Mutating a nanobody against a nuclear transport factor 2 family protein

The target was a nuclear transport factor 2 family protein from Eubacteriales.

Target sequence: MPEPEVIRVLKRHGNAMGSMDPDFIAADYAEDAVVLCNLVDKPAVGRAEIRDMIAEILKMNVINFSEDPDAPEEDKEVAQDIAAGEYALHIFENRGAGMKGIETYCVRNDKIVFESAVITIL

Starting nanobody, numbered sequentially along the chain: QVQLQESGGGLVQAGGSLRLSCAASAAVEDFSLVGWYRQAPGKERAAAAAATDDGRTSAADSVKGRFTISRDNAKNTVYLQMNSLKPEDTAVYYCAANRRYYRLLAYWGQGTQVTVSS

All structures and binding effects described here were predicted by computation, and none was measured.

1. The first mutant had aspartate in place of Ala106, a CDR3 residue that grazed target Glu67 and Pro69. It scored below the starting design, which remained the reference. Asp106 only brushed target Pro69 and Lys76, and binder Arg99 lost its salt bridge to target Glu67. An acid may have been unwelcome so near that glutamate.

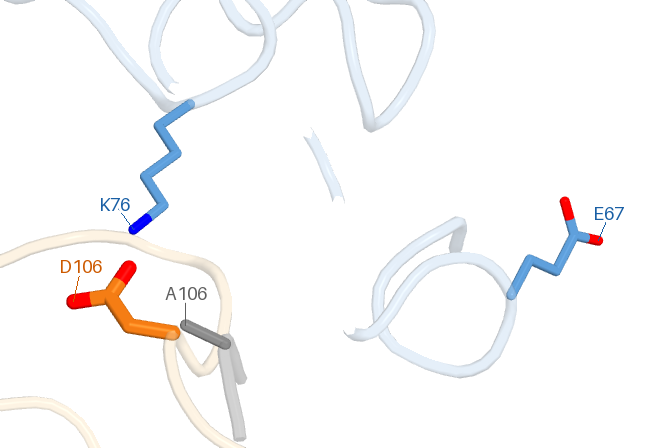
Aspartate in place of Ala106, with the old side chain gray, the new one orange, and target Glu67 and Lys76 blue. In every panel, a dashed line is a polar contact in that particular model; the discussion ignores those that don't recur across predictions.

2. Glutamate went in place of Ser58 in CDR2, which lay against target Asp21 and Phe24. The mutant scored far below the reference, and no reliable binding mode emerged. A longer, negative side chain probably crowded this spot and repelled the aspartate.

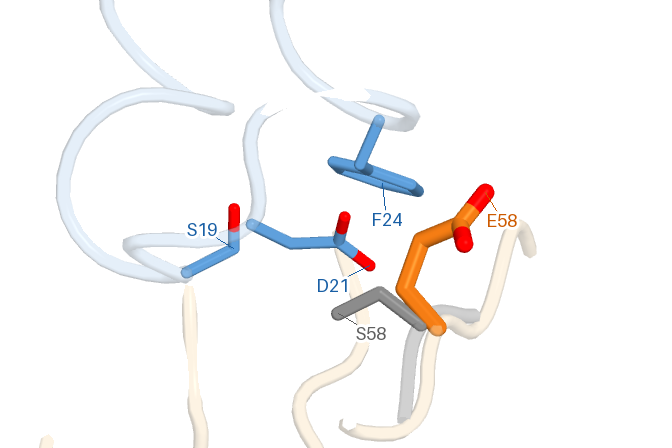
Glutamate in place of Ser58, overlaid on the reference pose with target Ser19, Asp21 and Phe24.

3. Two CDR3 mutations came together: asparagine in place of Arg100, which had no lasting target contact, and serine in place of Tyr102, which rested on target Glu77. The modelled interface improved, and the mutant became the reference. Asn100 found no steady partner, and Ser102 only skimmed target Gly14 and Asn15. However, Asn15 gained packing from binder Leu33 and Tyr101 and a hydrogen bond from the backbone of binder Ser32. The loops may have settled better around it, though neither mutation could be credited alone.

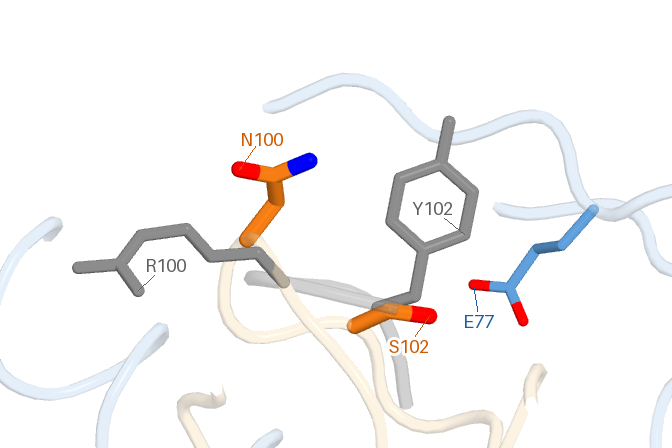
Serine in place of Tyr102 and asparagine in place of Arg100, with target Glu77.

4. Leucine was put in place of Arg103 in CDR3. The arginine touched target Gly14 and Met17, formed a salt bridge with target Glu103 and hydrogen-bonded to target Tyr105. This mutant underperformed in silico. Leucine lay against target Met17 and Phe92 but made neither polar interaction, suggesting that hydrophobic contact could not replace the charge pair.

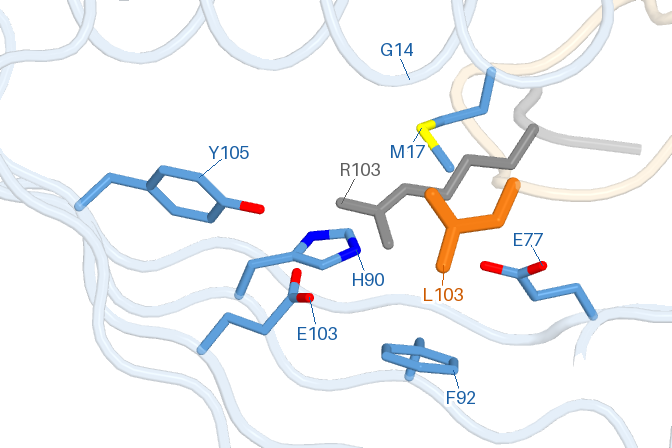
Leucine in place of Arg103, with target Met17, Phe92, Glu103 and Tyr105.

5. CDR2 received tyrosine in place of both Asp53, which grazed target Asn15, and Arg56, which leaned on target Phe24 and the like-charged Arg12. The modelled interface deteriorated sharply, and the nanobody could not be placed with confidence. Two rings may have been too bulky here, outweighing any relief of charge repulsion.

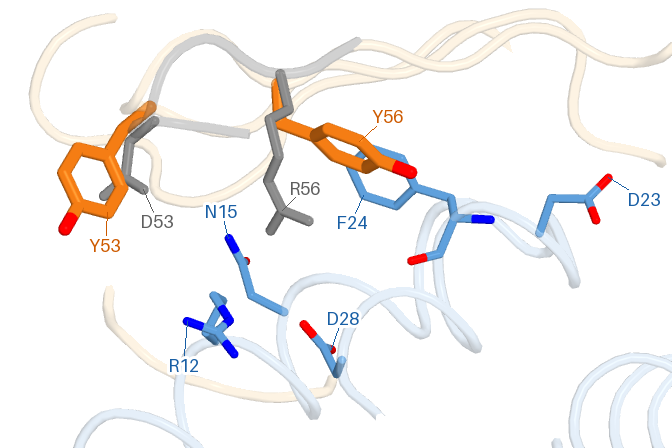
Tyrosines in place of Asp53 and Arg56, overlaid on the reference pose with target Arg12, Asn15 and Phe24.

6. This mutant carried glutamate in place of Asp54, a CDR2 residue in marginal contact with target Arg12. It scored below the reference. Glu54 had no stable partner, binder Leu33 came off target Asn15, and binder Leu104 exchanged target Glu67 for Met99. The contacts at the mutated site did not explain the result.

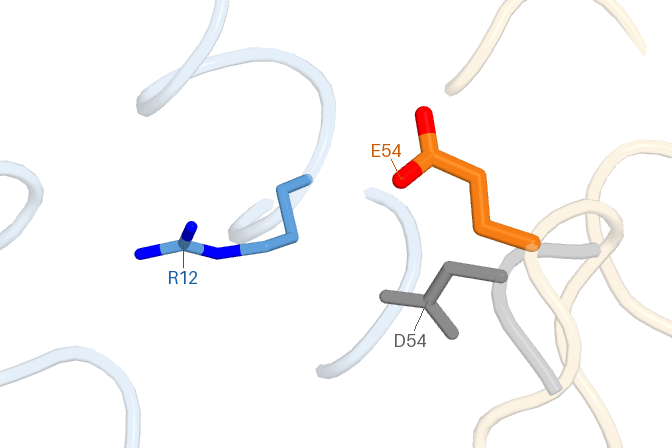
Glutamate in place of Asp54, with target Arg12.

7. Tyrosine went in place of Leu105 in CDR3, whose backbone hydrogen-bonded to the backbone of target Glu67. The mutant heavily underperformed in silico and gave no dependable model of the complex. The larger side chain may have prevented the two backbones from lining up.

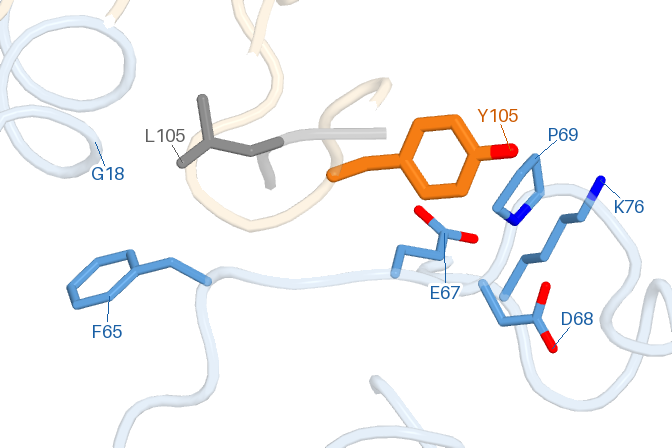
Tyrosine in place of Leu105, overlaid on the reference pose with target Gly18, Phe65 and Glu67.

8. Glutamate in place of Ser58, which contacted target Asp21 and Phe24, was combined with valine in place of Leu105, the backbone partner of target Glu67. The pair scored far below the reference, with no trustworthy placement on the target. Glu58 alone had done likewise in mutant 2, so the effect of valine remained unknown.

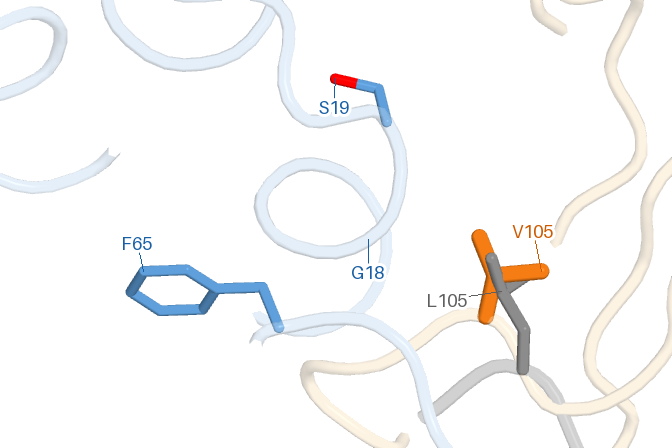
Valine in place of Leu105, with target Gly18, Ser19 and Phe65.

9. Tryptophan was tried in place of Ser32 in CDR1, which hydrogen-bonded to target Asn15 through both backbone and side chain. The modelled interface deteriorated. Trp32 lay against target Lys11 and Asn15 without those bonds, and binder Leu33 and Tyr101 lost their packing on the asparagine. The large ring probably disturbed the close fit around it.

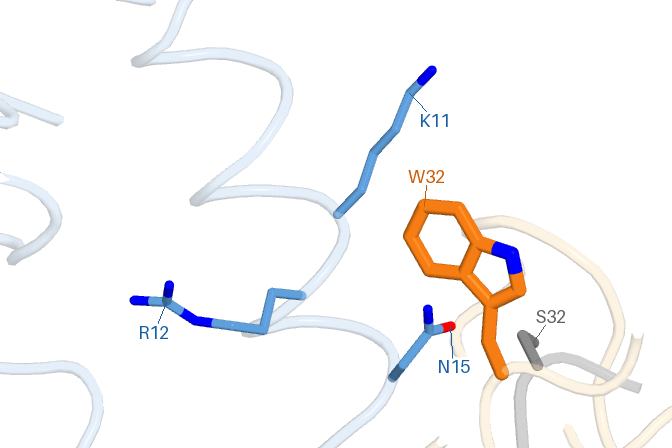
Tryptophan in place of Ser32, with target Lys11, Arg12 and Asn15.

10. CDR3 took arginine in place of Ser102, which skimmed target Gly14 and Asn15, and phenylalanine in place of Leu104, which sat against target Phe65, Glu67 and Asn94. The mutant outperformed the reference in silico and replaced it. Arg102 formed a salt bridge with target Glu67, while Phe104 nestled among target Phe65, Ser66, Glu77, Phe92, Asn94, Ala97 and Met99. The charge pair, fuller packing of this partly hydrophobic pocket, or both could have produced the gain.

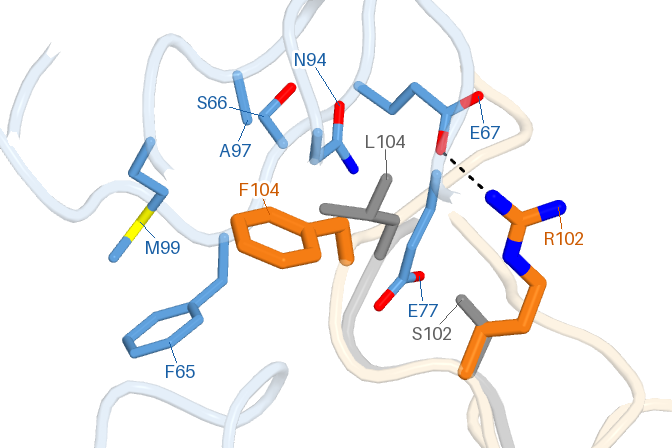
Phenylalanine in place of Leu104 and arginine in place of Ser102, with target Phe65, Glu67, Asn94 and Met99.

11. Tryptophan in place of Ser32, the hydrogen-bond partner of target Asn15, was paired with tyrosine in place of Asp54, which just reached target Arg12. This mutant scored far below the new reference and had no convincing binding mode. The tyrosine may have compounded the disturbance seen with Trp32 alone.

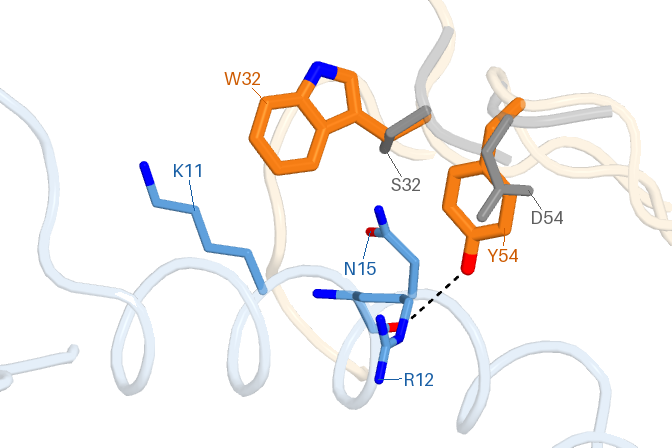
Tryptophan in place of Ser32 and tyrosine in place of Asp54, with target Lys11, Arg12 and Asn15.

12. Alanine went in place of Ser32, whose hydroxyl and backbone both bonded to target Asn15. The mutant underperformed in silico. Ala32 kept only a faint contact with that asparagine, which also exchanged packing from binder Leu33 for Thr52. Since both small and large replacements had fallen short, serine's hydrogen bonding probably mattered beyond its size.

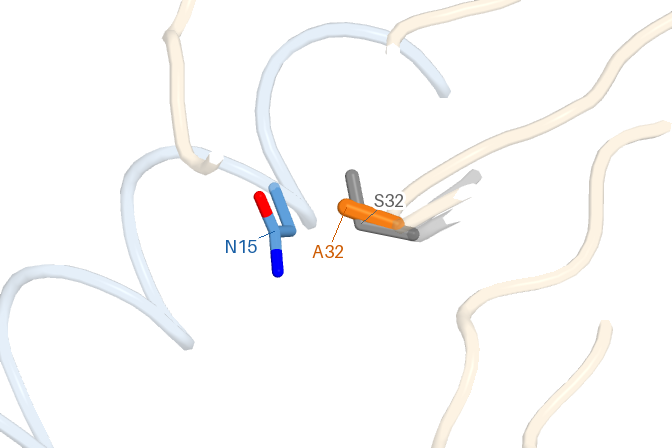
Alanine in place of Ser32, with target Asn15.

13. The next mutant had arginine in place of Ser32, bonded to target Asn15, and tyrosine in place of Phe104, seated in the target pocket around Phe65, Phe92 and Met99. The modelled interface deteriorated greatly. Arg32 made no hydrogen bonds to the asparagine, and Tyr104 stayed in the pocket but lost target Ser66 and Phe92 while gaining Asn64. Losing serine likely contributed, and burying a hydroxyl may have added a cost.

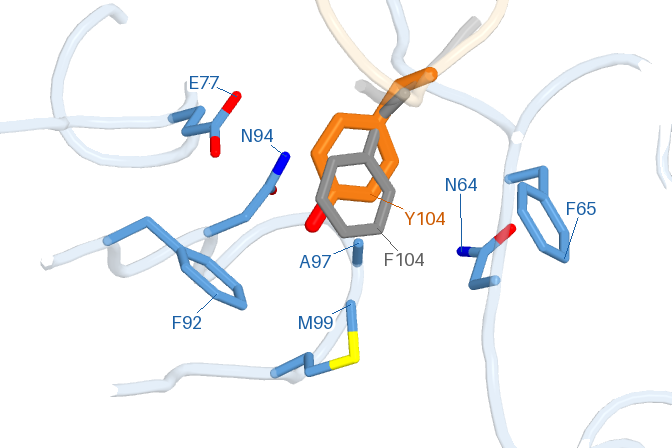
Tyrosine in place of Phe104, with target Asn64, Phe65, Phe92 and Met99.

14. Tyrosine was put in place of Arg103, which at this stage touched target Met17 and His90 and formed its salt bridge with target Glu103. The result scored below the reference. Yet Tyr103 packed broadly, reaching target Gly14, Met17, His90 and Phe92, and hydrogen-bonded to target Glu77, Glu103 and Tyr105. As with leucine, the salt bridge was gone, suggesting that positive charge here was worth more than added neutral contacts.

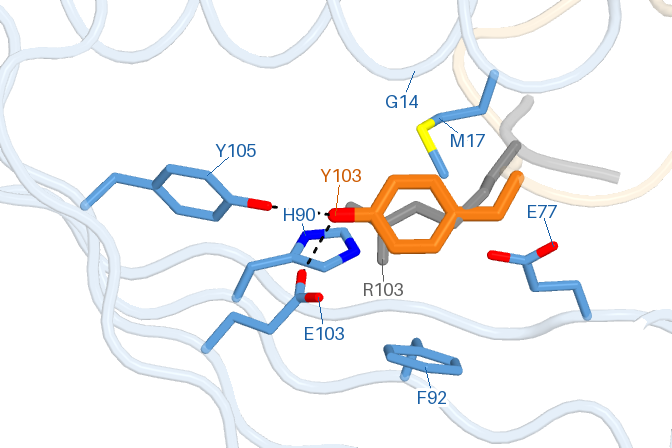
Tyrosine in place of Arg103, with target Met17, His90, Phe92, Glu103 and Tyr105.

15. Phenylalanine went in place of Leu33 in CDR1, which lay on target Asn15 and Gly18. The mutant scored above the reference and was carried forward. Phe33 kept both contacts and extended to target Ser19. Binder Ser58 gained a hydrogen bond to target Asp21 and binder Arg103 reached target Phe92, although binder Tyr37 left target Met20. A flat ring probably suited the helix surface left open by the glycine.

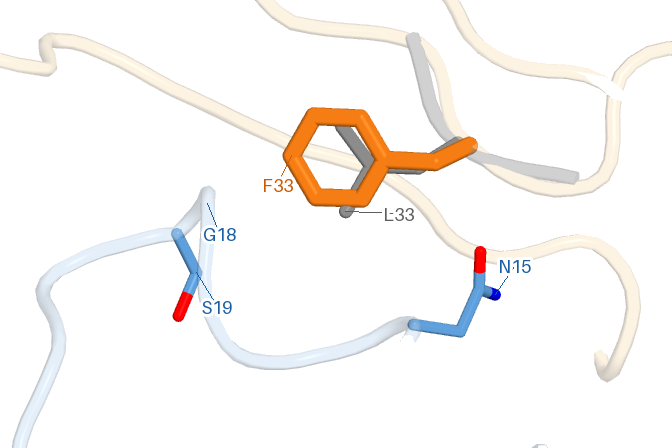
Phenylalanine in place of Leu33, with target Asn15, Gly18 and Ser19.

16. Asparagine in place of Ala50, a CDR2 residue resting on target Ser19, came with lysine in place of Ala106, which brushed target Glu67. The combination underperformed by a wide margin in silico. Asn50 still touched the serine, but binder Ala47 lost target Met20, and Lys106 sat near target Lys76. Crowding at the first site or charge repulsion at the second could have been responsible.

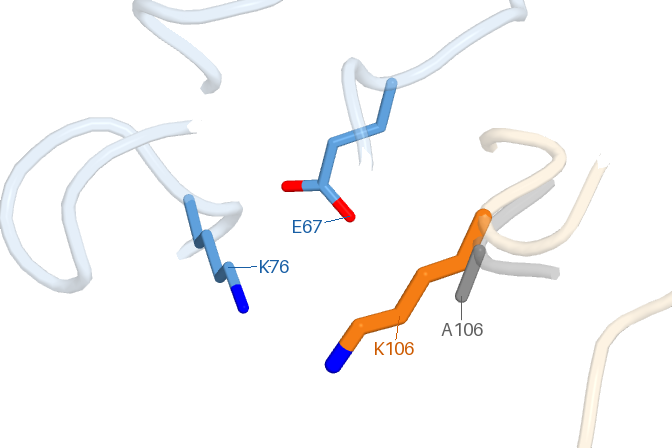
Lysine in place of Ala106, with target Glu67 and Lys76.

17. Proline went in place of Phe33, which covered target Asn15, Gly18 and Ser19, and arginine in place of Phe104, which filled the pocket by target Phe65, Phe92 and Met99. The mutant scored far below the reference, and its position on the target was uncertain. Proline may have distorted CDR1, and the pocket may have resisted a buried charge, but the effects were not separated.

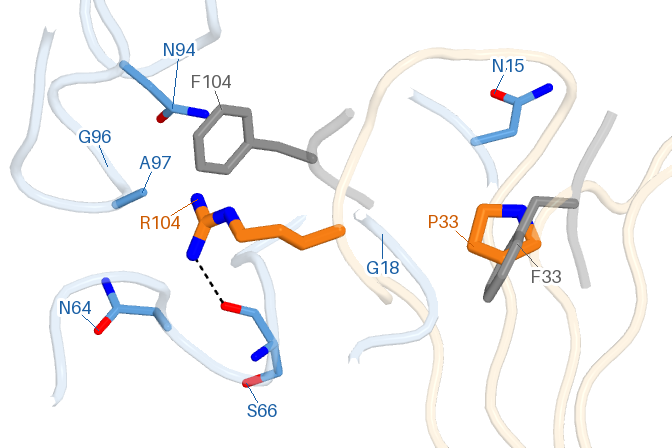
Arginine in place of Phe104 and proline in place of Phe33, with target Asn15, Gly18, Asn94 and Ala97.

18. CDR2 received arginine in place of Asp53, which lightly touched target Asn15, and valine in place of Arg56, which lay on target Phe24 near Arg12. The modelled interface deteriorated severely, and the nanobody docked differently. Arg53 formed a salt bridge with target Glu73 near Lys76, while Val56 touched target Lys11 and bonded through its backbone to target Asn15. Together with mutant 5, this suggested that one or both original residues helped set the orientation.

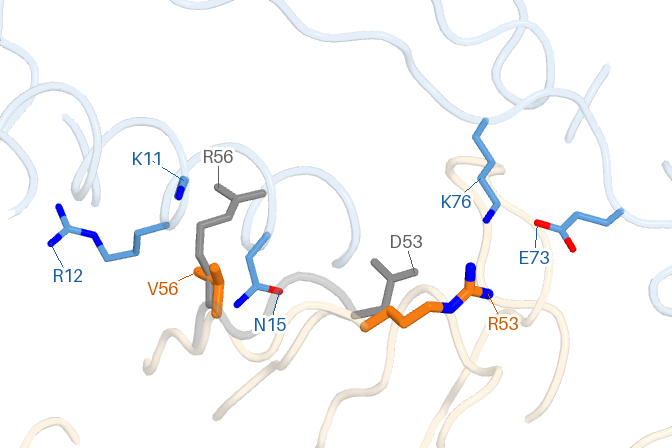
Valine in place of Arg56 and arginine in place of Asp53, with the reference overlaid on the new pose beside target Lys11, Asn15, Glu73 and Lys76.

The best design overall was mutant 15, which scored far above the starting nanobody and had a confidently predicted interface. It carried phenylalanine in place of Leu33 and Leu104, asparagine in place of Arg100, and arginine in place of Tyr102.

Final sequence: QVQLQESGGGLVQAGGSLRLSCAASAAVEDFSFVGWYRQAPGKERAAAAAATDDGRTSAADSVKGRFTISRDNAKNTVYLQMNSLKPEDTAVYYCAANRNYRRFLAYWGQGTQVTVSS

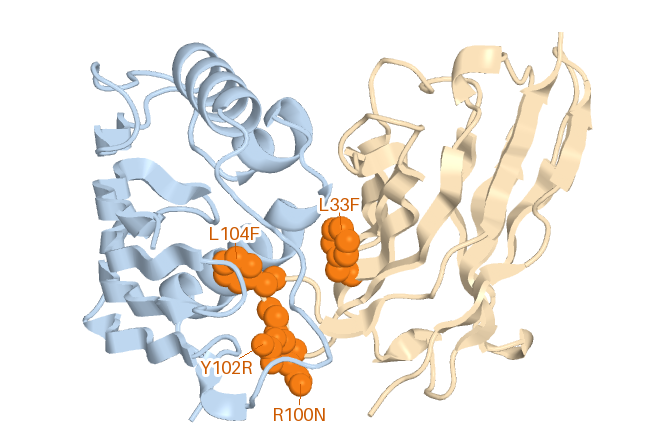
The final complex, with the target pale blue, the nanobody pale orange and the side chains that differ from the start as orange spheres.

The predictions favored a CDR3 that combined positive charge with aromatic packing. In the final model, binder Arg102 paired with target Glu67 and Glu77, binder Arg103 paired with target Glu103, and binder Phe104 filled the pocket around target Phe65, Phe92 and Met99. Arg102 and Phe104 arrived together, so their separate shares were unknown. Binder Leu105 added backbone hydrogen bonds to target Phe65 and Glu67.

In CDR1, the models preferred a small hydrogen-bonding serine at position 32 for target Asn15, and an aromatic ring at 33 over target Gly18 and Ser19. In CDR2, they favored a small polar residue at 58 beside target Asp21 and Phe24, with binder Asp53, Asp54 and Arg56 left in place.

The predictions argued against acids at binder positions 58 and 106, neutral replacements for Arg103, tyrosine at 105, and every replacement tried for Ser32. Extra contacts did not help in the models when they cost the salt bridge to target Glu103 or the hydrogen bonds to target Asn15.